# Design review: a minibinder for an Acetobacteraceae capsular biosynthesis protein

The binder covers a mixed surface on a capsular biosynthesis protein from Acetobacteraceae: a loop rich in aromatic residues and prolines, next to a helical region bearing arginines. All structures and binding effects described here are computed, and would need experiments to confirm them.

Target sequence: MRVVEHIIVTGDFLRPVDRQFRPSQNENIRWFHRLLRGHLARASGLPVQCLHWGEGMTPEPFFEAFGAELSALGWASFYTTDRAPAAVLDALAARFGRSLVVGFELADWCKRAFTCLGIPFIDLNIHPIRFLPDVFFAAQTNDPEIFAALLQHHSDPDSFYGWADLLAASAVKFAPELEPESPVLLVGQTRIDRSLVRDGALLDFTDFAEDVQTLLLREGRLAFKPHPYNPGDFGLFTAGVPFRRVQTVKANAYALLAHDALQEVVGVSSSLIAEAPYFGKRATFLHQSPFDLAGSRQQAGERQHLSLVERVNDADFWRDVLAPKLAVTAKDGWRFPLPPNSLRISLRNFWGFNELSTDFPVQLYQSAKIHP

Starting binder, 73 residues: SEVEEKIKEIYEEYKDDLEKLAKELYNYGLYVILFGEDIDEDEFIEKLFETWKKLGLDNDEFKEVLKNYIKPS

Binder helices 2, 3 and 4 gather around the target's W334 and F336, while acidic binder residues face the target's R37 and R42. Each design makes one or more swaps in the template, meaning the best design so far.

## The acidic patch and nearby aromatics

The first design combines D40A, F49R and K71M, and the predicted effect is strongly negative. In the template, the loop residue D40 hydrogen-bonds to the backbone of target G38, F49 on helix 3 lies against target W334, and K71 pairs backbone to backbone with target R335. The variant has no reliable placement, so its contacts are unknown. Trading an aromatic ring for a charge is a plausible cost, though the swaps cannot be separated.

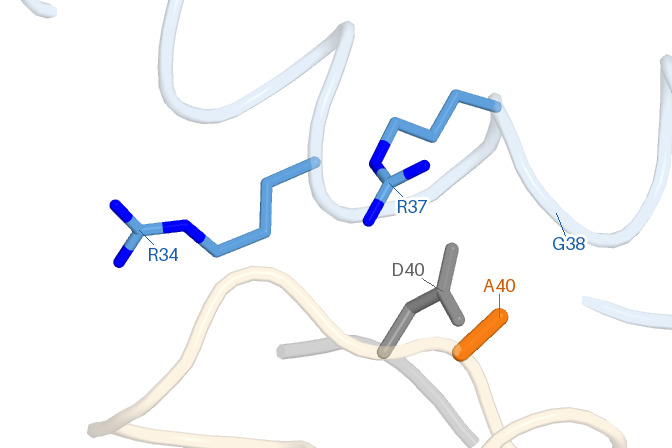
D40A near target R34, R37 and G38, with the old side chain in gray, the new one in orange and target residues in blue. Here and below, any dashes link polar atoms that lie close in one sampled model; only those that persist from model to model count as bonds in the text.

Y26K, D42V and F49Y together are predicted to weaken binding greatly. Binder Y26, on helix 2, rests on target F336 and P337 and hydrogen-bonds to the latter's backbone, while D42, on helix 3, forms a salt bridge with target R42. No clear binding mode emerges. Lysine lacks the ring and valine the charge, and either loss may outweigh the hydroxyl added at position 49.

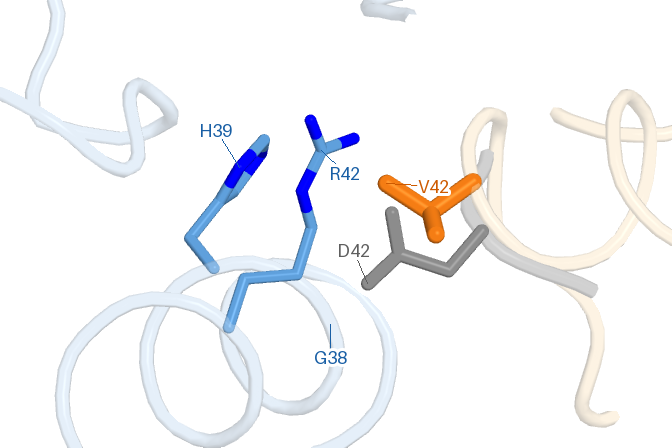
D42V laid onto the template's pose, with target G38, H39 and R42.

## Helix 2 and the C-terminal region

With Y31I alone, predicted affinity decreases. This helix 2 tyrosine only grazes target I370, yet the isoleucine variant cannot be placed with certainty. So light a contact does not explain the result.

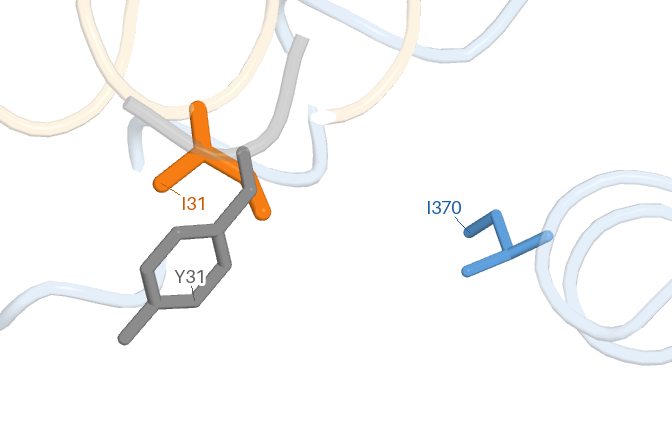
Y31I beside target I370.

A design carrying G29F, I70Q and S73N is expected to be a much weaker binder. G29 on helix 2 just reaches target F336. In the binder's tail, I70 touches target W334 and F336, and S73 makes a main-chain hydrogen bond with target G333. The new contacts are unresolved, but phenylalanine may crowd the space that glycine leaves, and glutamine brings a polar group to an aromatic patch.

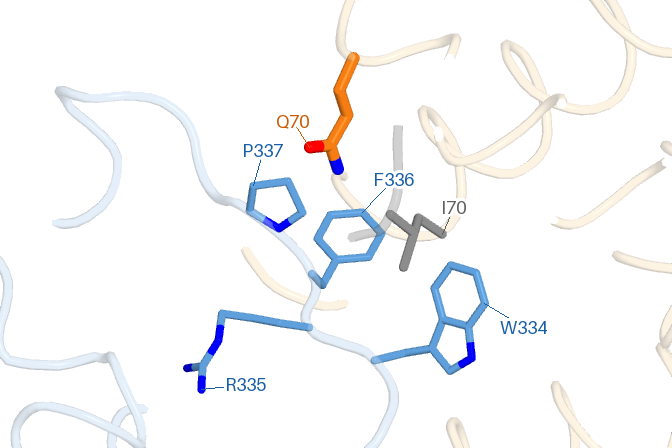
I70Q overlaid on the template's pose, with target W334, R335, F336 and P337.

The combination of L34I, F35L and K67R is predicted to be highly deleterious. On helix 2, L34 meets target P339 and F35 meets target I370; on helix 4, K67 lies along target W334. Each swap preserves hydrophobicity or charge, yet no dependable complex results, which suggests that shape matters at one or more of these sites.

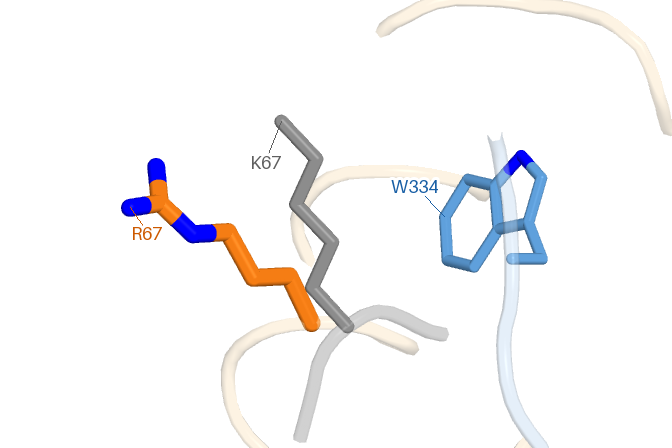
K67R superimposed on the template's pose beside target W334.

L34R on its own sharply lowers predicted affinity. The binder's leucine offers a nonpolar surface to the ring of target P339, and with arginine the binder's position becomes uncertain. A long, charged side chain probably suits this spot poorly.

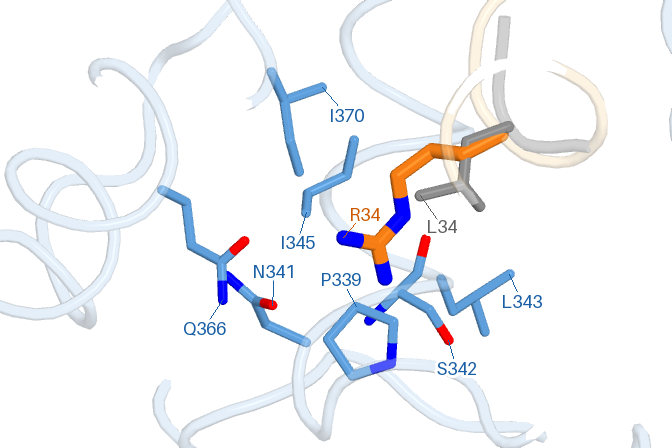
L34R laid onto the template's pose, with target P339, N341, S342, L343, I345, Q366 and I370.

When L34R is joined by K63G and I70L, the predicted effect is again strongly negative. Binder K63, on helix 4, and I70 both contact target W334 in the template, and glycine removes the former side chain altogether. The variant's geometry is unclear. Since L34R is so costly alone, little can be learned about its companions.

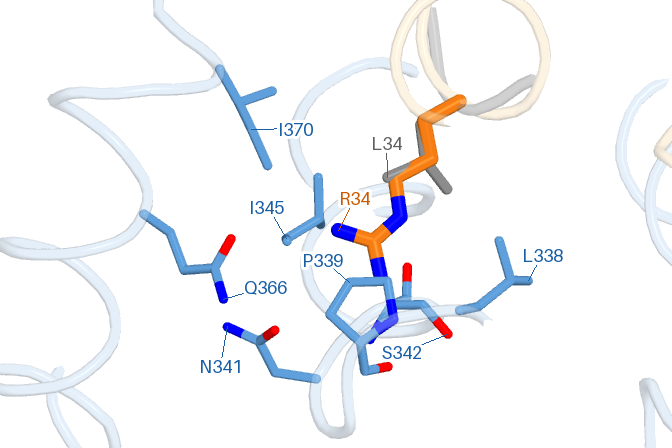
L34R from the combined design, overlaid on the template's pose with target L338, P339, N341, S342, I345, Q366 and I370.

The single swap V32Q is predicted to weaken binding substantially. V32, on helix 2, has no persistent contact with the target, and the variant finds no well-defined position. Contacts offer no explanation, though valine may support the binder's own fold.

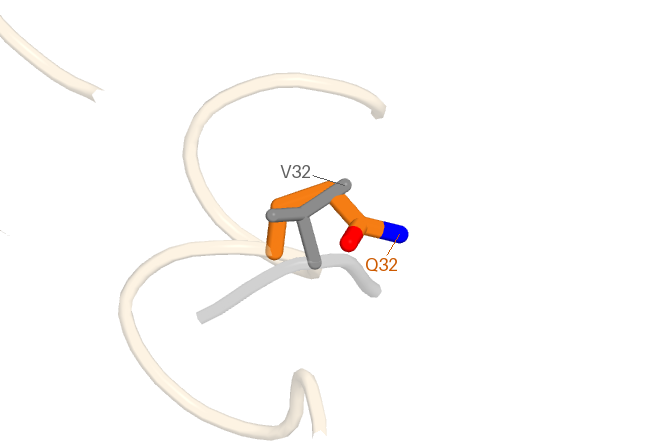
V32Q on the template's pose, with no target residue near enough to draw.

## The start of helix 3

Predicted affinity falls steeply with E37K, E41L and D42L. The binder's loop residue E37 brushes target R34, E41 hydrogen-bonds to target H39 and touches F336, and D42 pairs with target R42. The variant cannot be placed reliably. Removing these carboxylates and adding a lysine probably spoils the charge match with this basic surface.

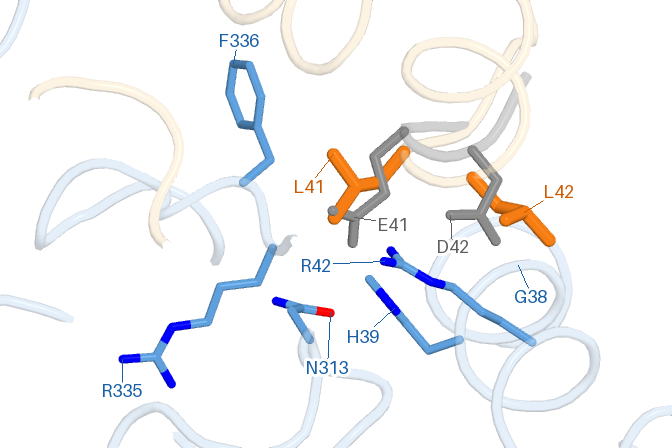
E41L and D42L with target G38, H39, R42, N313, R335 and F336.

## Around the target's aromatic loop

Y26T is expected to give a far weaker binder. Threonine is probably too short to reproduce tyrosine's packing against target F336 and P337 or its hydrogen bond to the P337 backbone, although the variant's contacts are undetermined. Made alone, this swap points directly to the value of the tyrosine and agrees with the earlier design containing Y26K.

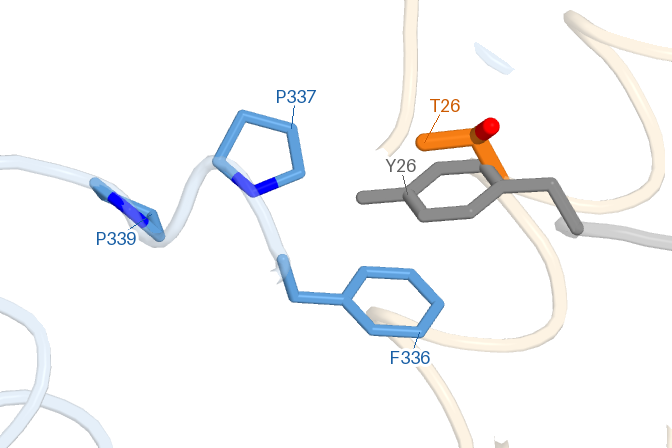
Y26T with target F336, P337 and P339.

For L30Q, I33V and I45Y, the predicted effect is large and negative. All three original residues touch target F336. From helix 2, L30 also reaches target P339 and I33 reaches L338; from helix 3, I45 also meets target W334 and R335. No trustworthy arrangement is found, and added polarity, lost reach or extra bulk could each be responsible.

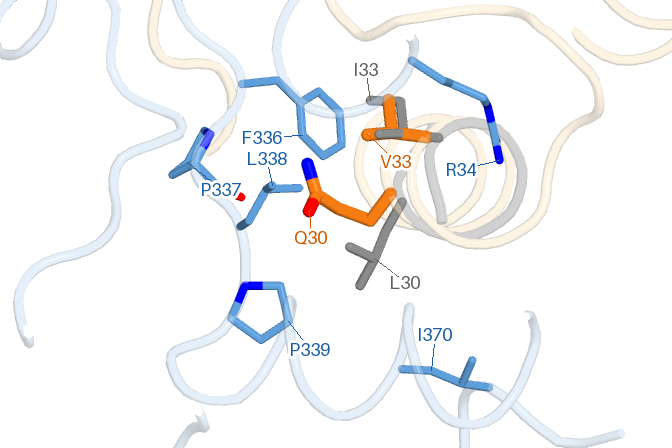
L30Q and I33V laid onto the template's pose, with target R34, F336, P337, L338, P339 and I370.

Swapping in G29Q, F49D and S73T is predicted to be severely deleterious. Glutamine adds bulk near target F336, and aspartate puts a charge where a ring met target W334. Threonine could in principle keep the main-chain bond to target G333, so the other swaps seem likelier causes, but the complex is too uncertain to tell.

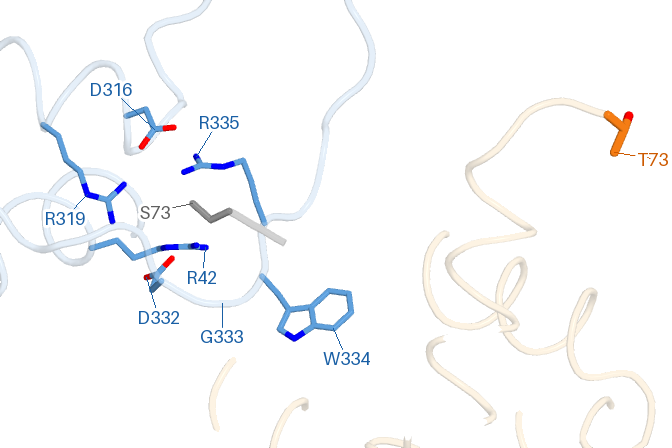
S73T overlaid on the template's pose, with target R42, D316, R319, D332, G333, W334 and R335.

## The binder's loops and flanking helices

G36W, D40K and K67Y are predicted to weaken binding markedly. Binder G36 makes no lasting target contact, but glycine may help the loop after helix 2 to turn. D40K reverses a charge near target R37, and K67Y alters a contact with target W334. With no settled placement for the variant, these remain possible causes, and the starting sequence is still the template.

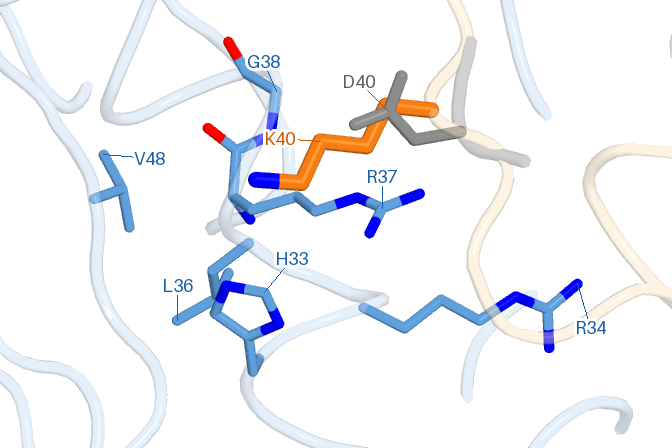
D40K superimposed on the template's pose, with target H33, R34, L36, R37, G38 and V48.

E5K, F62I and K71P are predicted to strengthen binding greatly, and this design becomes the template. Binder positions 5, on helix 1, and 62, on helix 4, have no consistent target contact before or after. In the tail, proline gives up the backbone bond that K71 makes with target R335.

The binder also shifts on the target. Its L34 gains packing against target I345 and a backbone hydrogen bond to target R34, and its F35 gains contact with target S346. Meanwhile binder L30 leaves target F336, and K67 and I70 leave target W334. Proline may restrict the tail, or isoleucine may adjust how the helices fit together, letting helix 2 engage more of the target. No individual swap can be given the credit.

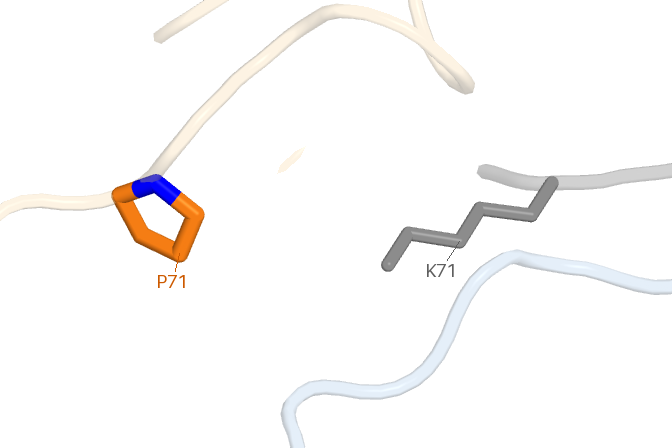
K71P with the earlier binder laid onto the new pose, and no target residue near enough to draw.

## Helix 3 against the aromatic loop

With I45L added to this template, predicted affinity increases, and the swap is kept. In the shifted pose, binder I45 touches target W334 and R335. Leucine keeps these contacts and also reaches F336. Elsewhere, binder L30 regains target F336, while D42 loses its packing against target R42. Leucine has the same size as isoleucine but branches farther from the backbone, which may fit the loop better.

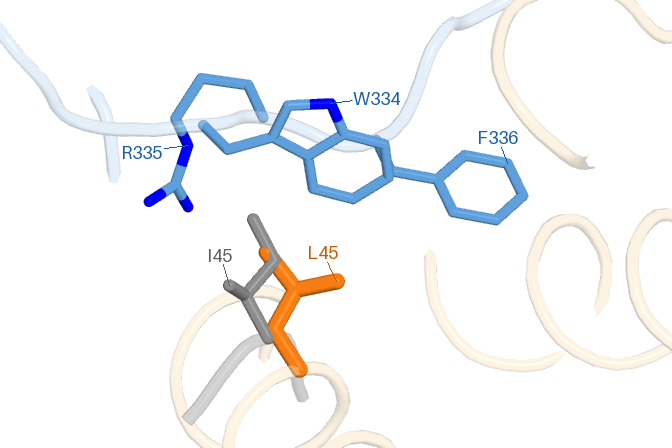
I45L with target W334, R335 and F336.

## What the target wants from a binder

The best design overall carries E5K, I45L, F62I and K71P. It is expected to be a much stronger binder than the start, and its modelled interface is well defined.

Final sequence: SEVEKKIKEIYEEYKDDLEKLAKELYNYGLYVILFGEDIDEDEFLEKLFETWKKLGLDNDEIKEVLKNYIPPS

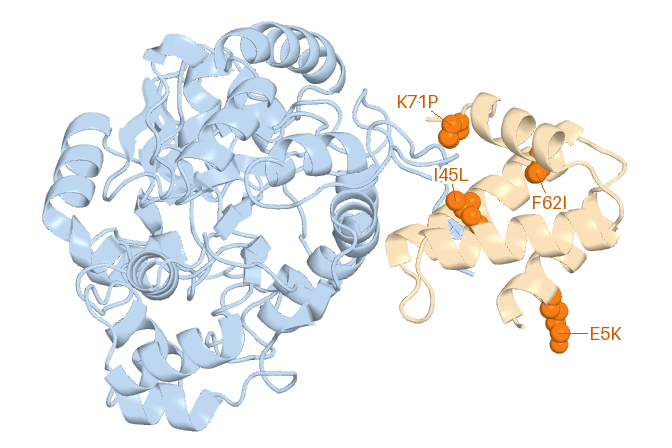
The final complex, with the target in pale blue, the binder in pale orange and the side chains changed from the start as orange spheres.

The predictions favor a close, largely hydrophobic fit around the target's aromatic loop. Binder Y26, L30, I33, F44 and L45 surround target F336, while L45, F49, L66 and K63 cover target W334. Binder L34 and F35 extend the interface to target I345, with F35 also reaching S346 and N349. Single swaps support tyrosine over threonine at 26, leucine over arginine at 34, and leucine over isoleucine at 45. The case for the other positions rests on modelled contacts and, for some, combined swaps.

Beside this core, the predictions favor acidic side chains. In the final model, binder D40 forms a salt bridge with target R37, E41 with R335, and D42 with R42 and R335. They also favor keeping Y31 and V32, despite little direct contact in the starting design, and carrying K5, I62 and P71 as a set. The changes to avoid, on this computed evidence, are stripping or reversing the acidic charges, replacing hydrophobic contact residues with polar or charged ones, and possibly enlarging binder G29.